# Mutations in an antibody Fv designed against an Rrf2 regulator

The target was an Rrf2 family transcriptional regulator from the Parcubacteria group.

Target sequence: MKFSTKAEYGLRAIMHLADSDEPVSLASIAKIENISLAYLERIFAMLKKADLITSFKGVQGGYILSKPANQVNVAEIVQALEGELYKIDCAECNVTCCKVHPVWQKLYEQIDSTLNSITLKDLI

Starting Fv, numbered sequentially along each chain: VH: QVQLVQSGAEVKKPGSSVKVSCKASGGSFKDYAYHWVRQAPGQGLEWMGIIDPYRGEIYYNQRFKGRVTITADESTSTAYMELSSLRSEDTAVYYCARTLFPHQPAGGLDVWGQGTLVTVSS VL: DIVMTQTPLSLSVTPGQPASISCRSSQSSLDEDDFIFVHWYLQKPGQSPQLLIYEESSRFSGVPDRFSGSGSGTDFTLKISRVEAEDVGVYYCMQAGETSSTFGQGTKLEIK

Modelled complex:
């Protein structure tokens, strides 16, 4: 299983907010993680749209988590960056598709359950 | 300082194959993506494909319809591009190039090899 | 397939004057989630291409500040505020995604 570059970078980047009491600049994260600033800006726009982070205005700008690290689970981050991991199109489902669908649904339910059990606090 | 050194010029007959090497020095080979780009005489740049050794992913320009095979050997820090069923239209300079940032296959290409002239003639 | 259309295809400029090169993508990203970027390269006569601007507007190390890039969506521009003799060559835009990339046709810049 492979997650997108967005999810991989997003998890690495947002952990810097979880370990900080102060707003963290994107430039500092980009330098530490060796991620281009433009990539990181696009990732953080997605996280902000999902209300997982809050931006602060100012000379340098910065971000914090919208809620405590022990209340942000990895599932929320992955969903914000990947969208739905599993979706069936009922209009294209035939008899065989309907018979095998429970296999994939069960697998994705277990993945979702696992990701919901891990918080950003657990990764610190 | 990273360098990409390519194999030397080749002359090939139509219908044969060519394999161009691209040896990376001075950096972590697996952390970067490697692109292959060709340029026919007097023409512009044409993207051929990419290998991302970190993610184990390889993607091709569909215009080549499976004639291109891109591989990498991490132990020698070398990327390869093989073009099969050569035609006279495949006469070009073939470049390898590396991405600027690690783990960003859509990044800018900051390091380019010197190019390898492949001439396809009867 | 994405097509990158450069204009003009040829440009003749008096030294010291500005130049502007445009690049238009056939595919617009209306989805902010896409990791698709536009880069600019210069190929001087007899040389491999060299990176000028990456990710629309970031100047690569060692590139003079007279070069600037801008744009988003489908329309991208490279500007040279004061053209110098060393700027002669062919300029390419490139739209790069994670699984495919496309170059523009190139713009040949010459000194008048």
């Amino acid at each position: 299983m492979k997650f997108s570059t967005k999810a991989e970078y997003g998890l690495r980047a947002i952990m810097h907010l979880a370990d900080s009491d102060e707003p963290v600049s994107l430039a500092s994260i980009a330098k530490i993680e060796n991620i281009s600033l433009a990539y990181l800006e696009r990732i953080f726009a997605m996280l902000k749209k999902a209300d997982l982070i809050t931006s602060f205005k100012g000379v340098q700008g910065g971000y914090i988590l919208s809620k405590p690290a022990n209340q942000v689970n990895v599932a929320e981050i992955v969903q914000a960056l990947e969208g739905e991991l599993y979706k069936i199109d009922c209009a294209e489902c035939n008899v065989t598709c309907c018979k095998v669908h429970p296999v994939w649904q069960k697998l994705y339910e277990q993945i979702d359950s696992t990701l919901n059990s891990i918080t950003l606090k657990d990764l610190i | 300082q990273v360098q990409l050194v390519q194999s030397g010029a080749e002359v090939k007959k139509p219908g044969s194959s060519v394999k161009v090497s691209c040896k990376a020095s001075g950096g972590s080979f697996k952390d970067y993506a490697y692109h292959w780009v060709r340029q026919a005489p007097g023409q512009g740049l044409e993207w051929m494909g990419i290998i991302d050794p970190y993610r184990g992913e390889i993607y091709y320009n569909q215009r080549f319809k499976g004639r291109v095979t891109i591989t990498a050997d991490e132990s020698t820090s070398t990327a390869y591009m093989e073009l099969s069923s050569l035609r006279s239209e495949d006469t070009a300079v073939y470049y390898c190039a590396r991405t600027l940032f690690p783990h960003q296959p859509a990044g800018g290409l900051d390091v380019w090899g010197q190019g390898t002239l492949v001439t396809v003639s009867s | 397939d994405i097509v990158m259309t450069q204009t003009p295809l040829s440009l003749s400029v008096t030294p010291g004057q500005p130049a502007s090169i445009s690049c238009r993508s056939s595919q617009s990203s209306l989805d902010e989630d896409d990791f698709i970027f536009v880069h600019w390269y210069l190929q001087k006569p007899g040389q491999s291409p060299q990176l000028l601007i990456y990710e629309e507007s970031s100047r690569f190390s060692g590139v003079p500040d007279r070069f600037s890039g801008s744009g988003s969506g489908t329309d991208f521009t490279l500007k040279i505020s004061r053209v110098e003799a060393e700027d002669v060559g062919v300029y390419y835009c490139m739209q790069a995604g994670e699984t495919s990339s496309t170059f523009g046709q190139g713009t040949k810049l010459e000194i008048k």

All structures and binding outcomes were computed, and none came from experiment.

## The heavy-chain loops and light-chain contacts

Trial 1 changed heavy-chain proline 102 to glutamate and light-chain glutamate 55 to glutamine. The predicted hold on the target was far looser. Pro102 had touched target Asn34 and made a backbone hydrogen bond to Tyr9, while Glu55 had hydrogen-bonded to target Ser36 and touched Ala38. The mutant could not be placed reliably, leaving its contacts unknown. The starting design remained the baseline.

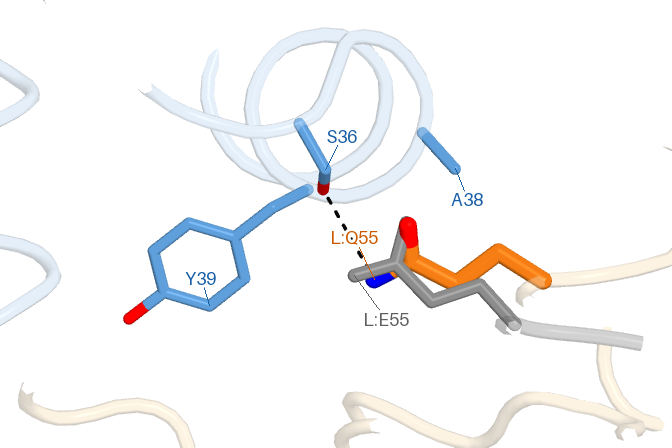
Light-chain glutamate 55 to glutamine near target Ser36, Ala38 and Tyr39, with the old side chain gray, the new one orange and target residues blue. Only one of the repeated predictions is pictured each time, with dashes for its possible hydrogen bonds; some don't hold up in repeat predictions, and the text doesn't count them.

In trial 2, our model suggested that changing heavy-chain arginine 55 to leucine and light-chain aspartate 33 to threonine hardly affected recognition. Leu55 traded hydrogen bonds with target Lys2 and Phe3 for packing against Thr5. Thr33 kept the backbone bond to target Lys6 and added contact with Met46. New packing may have offset the lost bonds. Neither mutation was kept.

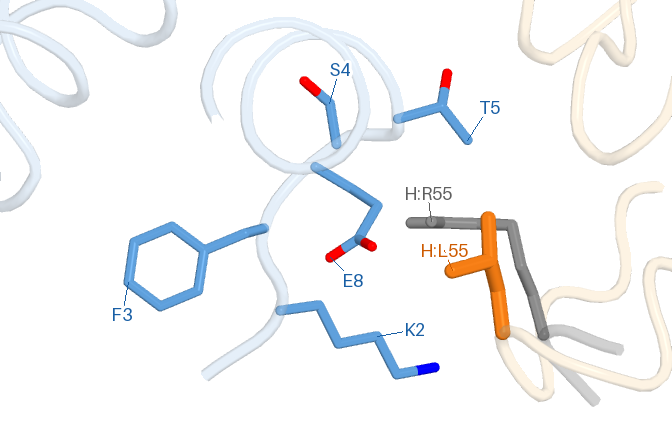
Heavy-chain arginine 55 to leucine beside target Lys2, Phe3 and Thr5.

Following mutation of heavy-chain arginine 55 to glycine and light-chain phenylalanine 37 to tryptophan in trial 3, predicted binding was essentially unchanged. Gly55 only grazed target Lys2, while Trp37 preserved the packing against target Ala38, Tyr39 and Arg42. That surface apparently had room for a larger ring. The baseline stood.

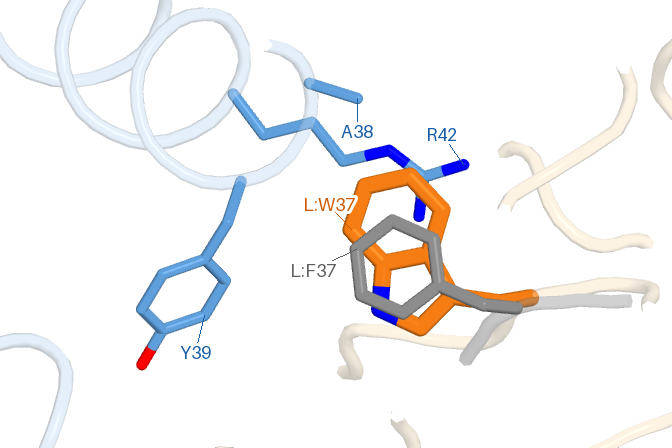
Light-chain phenylalanine 37 to tryptophan beside target Ala38, Tyr39 and Arg42.

Trial 4 changed heavy-chain phenylalanine 101 to asparagine and light-chain phenylalanine 35 to valine. The modelled hold was much looser. Phe101 had rested against target Ile35 and Ser36, and Phe35 against target Lys6, Tyr39, Arg42 and Ile43. The smaller replacements probably sacrificed nonpolar packing, though no dependable complex emerged to show this. Both were discarded.

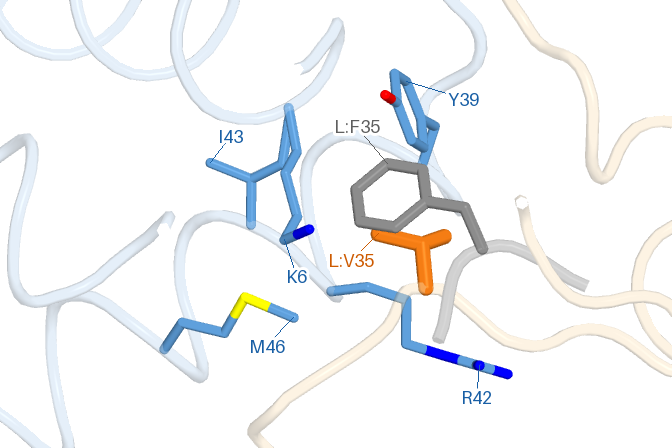
Light-chain phenylalanine 35 to valine among target Lys6, Tyr39, Arg42 and Ile43.

## The rim of the interface

In trial 5, our model suggested that changing heavy-chain leucine 109 to alanine and light-chain aspartate 34 to glutamate enhanced recognition. Position 109 had no persistent target contact in either form, and position 34 lost its backbone bond to target Arg42. However, light-chain Glu32 gained a salt bridge with target Lys49, so a shift in CDR-L1 may have paired these opposite charges. Both mutations entered the baseline.

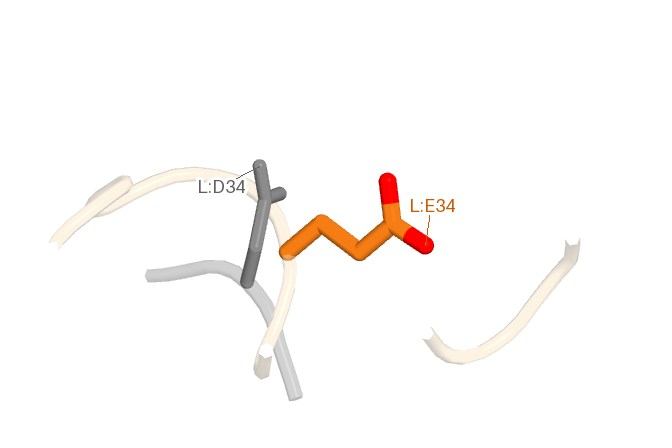
Light-chain aspartate 34 to glutamate, with no target residue near enough to draw.

Following mutation of heavy-chain lysine 30 to arginine and heavy-chain glycine 56 to aspartate in trial 6, the complex showed improved predicted binding. Position 30 still made no steady contact. Asp56 newly brushed target Lys2, whose positive charge may have suited the acid, and light-chain Asp33 recovered a backbone bond to target Lys6. Both mutations were carried forward.

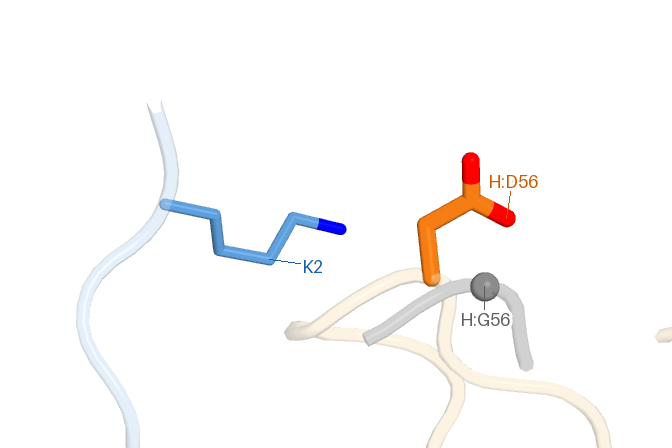
Heavy-chain glycine 56 to aspartate near target Lys2.

## Around target Tyr39 and Arg42

Trial 7 changed heavy-chain glutamine 104 to tyrosine, light-chain phenylalanine 35 to isoleucine and light-chain glutamate 98 to tryptophan. The computed hold was far looser. Tyr104 still touched target Ser36 and Tyr39 but lost the hydrogen bonds to Ser36. Ile35 retained target Tyr39 and Arg42 but no longer reached Lys6, Ile43 or Met46. Trp98 exchanged a salt bridge with target Lys6 for packing against Thr5 and Tyr39, and light-chain Asp33 also lost its bond to that lysine. Added bulk seemed a poor substitute for polar pairing, and the baseline was retained.

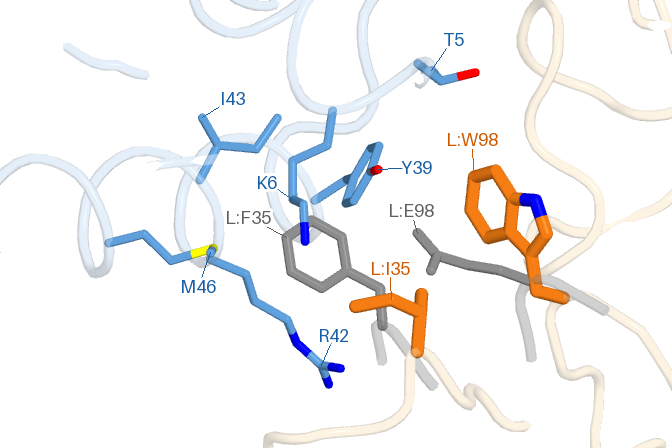
Light-chain phenylalanine 35 to isoleucine and glutamate 98 to tryptophan near target Thr5, Lys6, Tyr39 and Arg42.

In trial 8, our model suggested that changing heavy-chain glycine 107 to serine, light-chain serine 29 to threonine and light-chain phenylalanine 60 to alanine left recognition about the same. Thr29 made a backbone bond to target Arg42, which Ser29 had only skimmed. The other positions had no lasting target contact before or after. The set was not adopted.

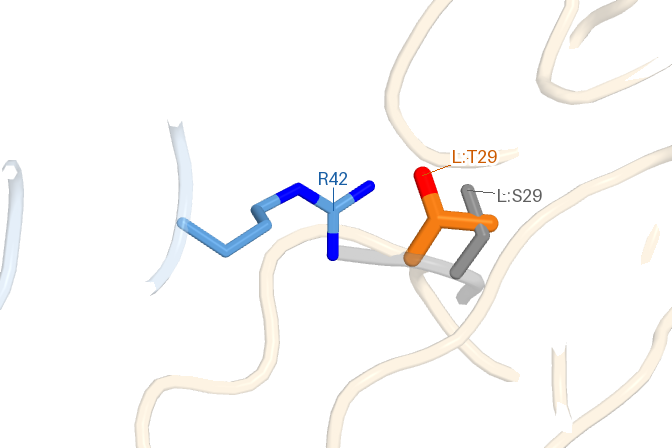
Light-chain serine 29 to threonine beside target Arg42.

## CDR-H3 and the surrounding loops

Following mutation of heavy-chain serine 28 to threonine and heavy-chain aspartate 110 to alanine in trial 9, predicted binding was impaired. Neither position steadily contacted the target in either form. Heavy-chain Gln104 nevertheless lost its bond to the backbone of target Ser36, while heavy-chain Phe101 and His103 gained packing, suggesting an indirect rearrangement of CDR-H3. Both mutations were dropped.

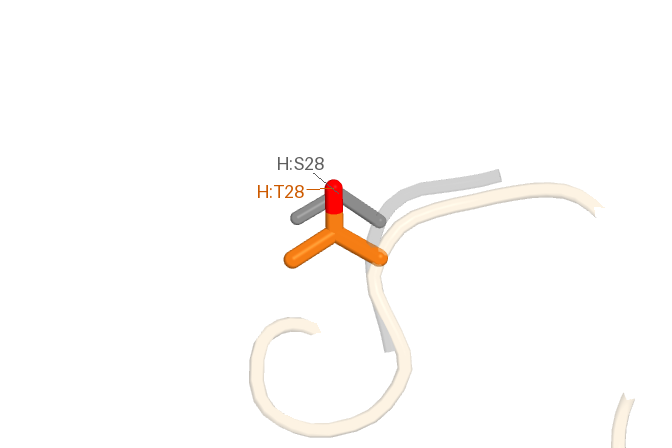
Heavy-chain serine 28 to threonine, with no target residue near enough to draw.

Trial 10 changed heavy-chain proline 102 to valine, light-chain serine 29 to threonine and light-chain phenylalanine 37 to tyrosine. The predicted hold was much looser. Without a reliable structure, the former contacts around target Tyr9, Asn34 and Arg42 could not be followed. As in trial 1, removing the rigid proline may have disturbed CDR-H3, although the hydroxyl of Tyr37 could also have interfered. The baseline stood.

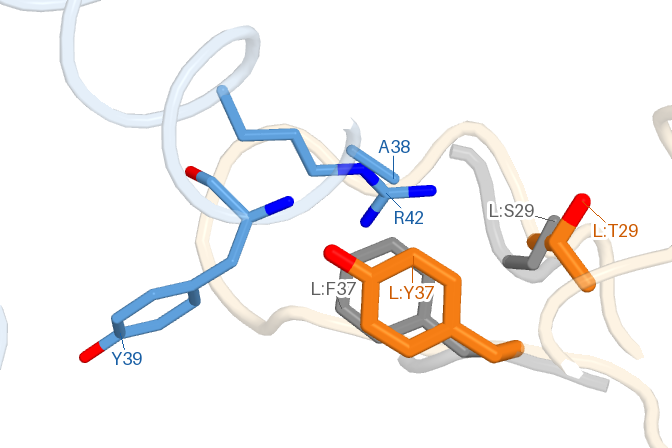
Light-chain phenylalanine 37 to tyrosine and serine 29 to threonine near target Ala38, Tyr39 and Arg42.

In trial 11, our model suggested that changing heavy-chain histidine 103 to valine, light-chain isoleucine 36 to tyrosine and light-chain glutamate 98 to tryptophan greatly hindered recognition. Val103 touched target Tyr9 in place of a backbone bond to Thr5, and heavy-chain Pro102 lost its bond to that tyrosine. Tyr36 kept the backbone bond to target Arg42. Trp98 lay against target Tyr39 and again forfeited the Lys6 salt bridge, a plausible cost shared with trial 7. None was kept.

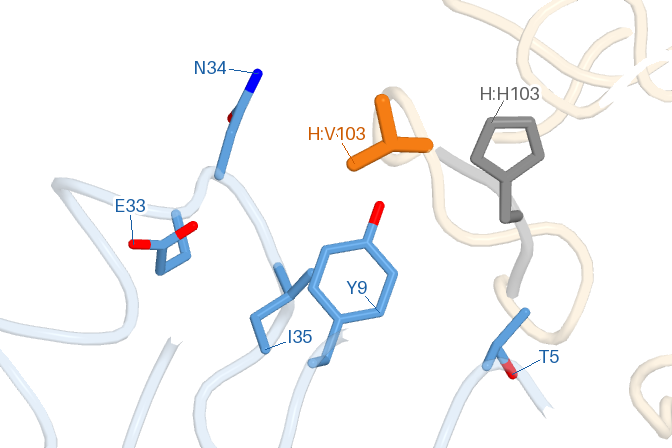
Heavy-chain histidine 103 to valine near target Thr5, Tyr9 and Asn34.

Following mutation of heavy-chain glycine 107 to serine, light-chain serine 29 to threonine and light-chain isoleucine 36 to threonine in trial 12, modelled binding improved. Ser107 made no steady contact, Thr29 gained a backbone bond to target Arg42, and Thr36 preserved its own. Comparison with trial 8 suggested either that the smaller, polar Thr36 helped beside this charged residue or that light-chain Ala60 had masked a benefit. The contacts did not distinguish these explanations. This design became the baseline.

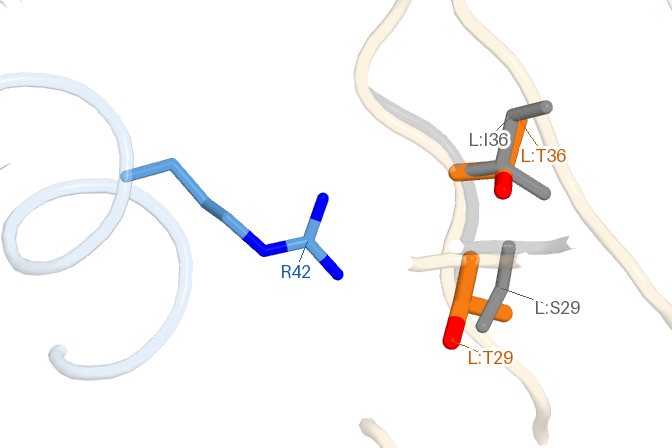
Light-chain isoleucine 36 to threonine and serine 29 to threonine beside target Arg42.

## CDR-H2 and the interface phenylalanines

Trial 13 changed heavy-chain arginine 55 to threonine, heavy-chain glutamate 57 to arginine and light-chain aspartate 33 to glutamate. The expected hold was looser. In this baseline, Arg55 had contacted target Lys2 through Thr5 and formed a salt bridge with Glu8. Thr55 kept only the backbone bond to target Lys2. Arg57 took over target Phe3, Ser4 and Thr5 but not the salt bridge, which may explain the shortfall. Glu33 preserved the backbone bond to target Lys6. The mutations were discarded.

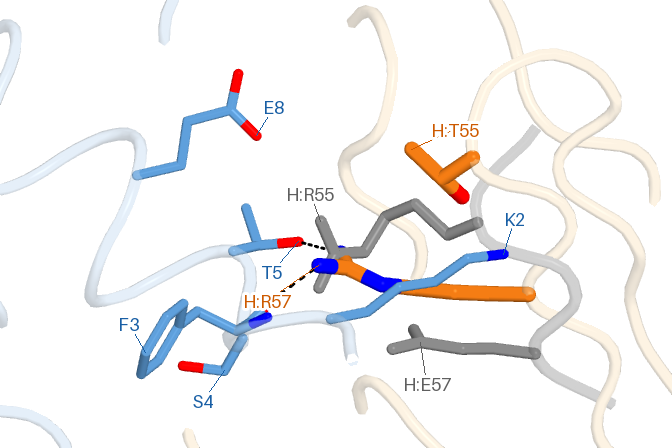
Heavy-chain arginine 55 to threonine and glutamate 57 to arginine near target Lys2 through Thr5 and Glu8.

In trial 14, our model suggested that changing heavy-chain phenylalanine 101 to leucine and light-chain phenylalanine 35 to tyrosine strongly hindered recognition. The mutant's placement was too uncertain to assign contacts. Leucine may have fitted target Ile35 and Ser36 less well than a flat ring, or the tyrosine hydroxyl may have been unwelcome near nonpolar target Ile43 and Met46. The baseline was retained.

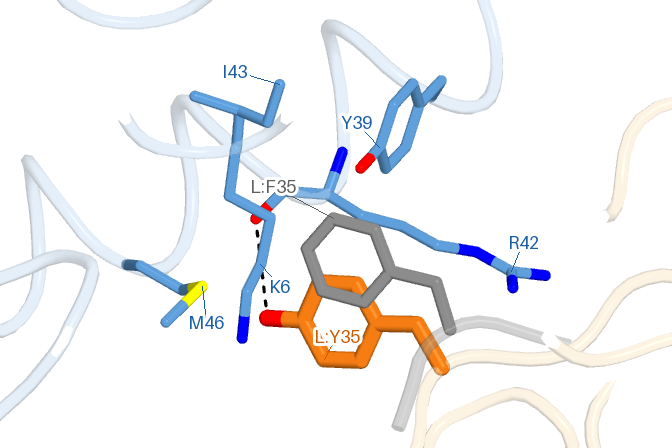
Light-chain phenylalanine 35 to tyrosine among target Lys6, Tyr39, Arg42, Ile43 and Met46.

Following mutation of heavy-chain arginine 55 to histidine and heavy-chain phenylalanine 101 to asparagine in trial 15, predicted binding was severely impaired. His55 kept bonds to target Lys2 and Thr5 but lost Phe3, Ser4 and Glu8. Asn101 scarcely reached target Ser36, and heavy-chain Pro102 lost contact with target Asn34. Gains elsewhere, including a salt bridge between light-chain Glu56 and target Arg42, apparently did not compensate. Neither mutation was kept.

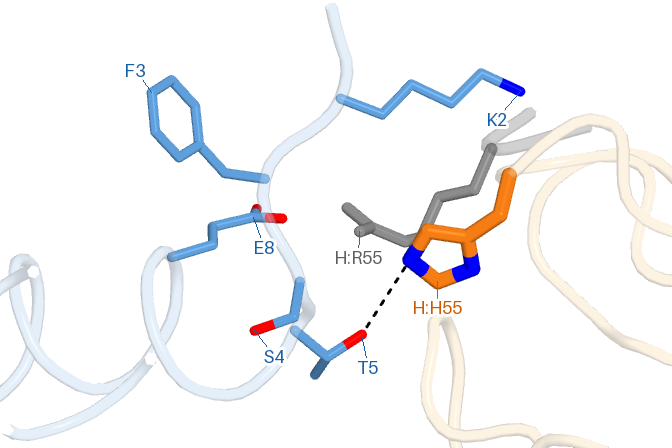
Heavy-chain arginine 55 to histidine near target Lys2, Thr5 and Glu8.

## The whole interface

The best design came from trial 12 and was predicted to bind far better than the start, with moderate confidence in its interface. It carried heavy-chain Arg30, Asp56, Ser107 and Ala109, and light-chain Thr29, Glu34 and Thr36.

Final Fv: VH: QVQLVQSGAEVKKPGSSVKVSCKASGGSFRDYAYHWVRQAPGQGLEWMGIIDPYRDEIYYNQRFKGRVTITADESTSTAYMELSSLRSEDTAVYYCARTLFPHQPASGADVWGQGTLVTVSS VL: DIVMTQTPLSLSVTPGQPASISCRSSQSTLDEDEFTFVHWYLQKPGQSPQLLIYEESSRFSGVPDRFSGSGSGTDFTLKISRVEAEDVGVYYCMQAGETSSTFGQGTKLEIK

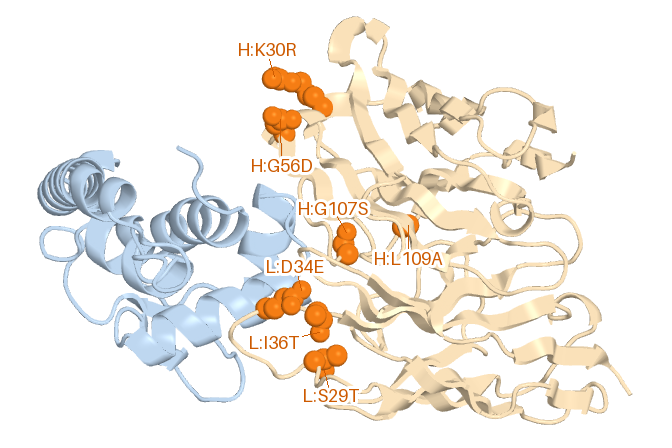
The final complex, with the target pale blue, the binder pale orange and side chains differing from the start as orange spheres.

The predictions favored refining the rim around a preserved core, although no mutation was tested alone. On the light chain, they favored Phe35 and an aromatic residue at 37 against the target helix bearing Tyr39 and Arg42. Light-chain glutamates at 32, 55 and 98 partnered target Lys49, Ser36 and Lys6, respectively, while threonines at 29 and 36 offered backbone bonds to target Arg42.

On the heavy chain, they favored Phe101, Pro102 and a hydrogen-bonding Gln104 along target Asn34 to Ser36, with His103 beside target Thr5. A long, positive heavy-chain Arg55 appeared useful once it reached target Glu8, despite being replaceable earlier. The changes to avoid were replacing heavy-chain Phe101 or Pro102 or light-chain Phe35, even conservatively, and trading salt bridges or hydrogen bonds for aromatic bulk.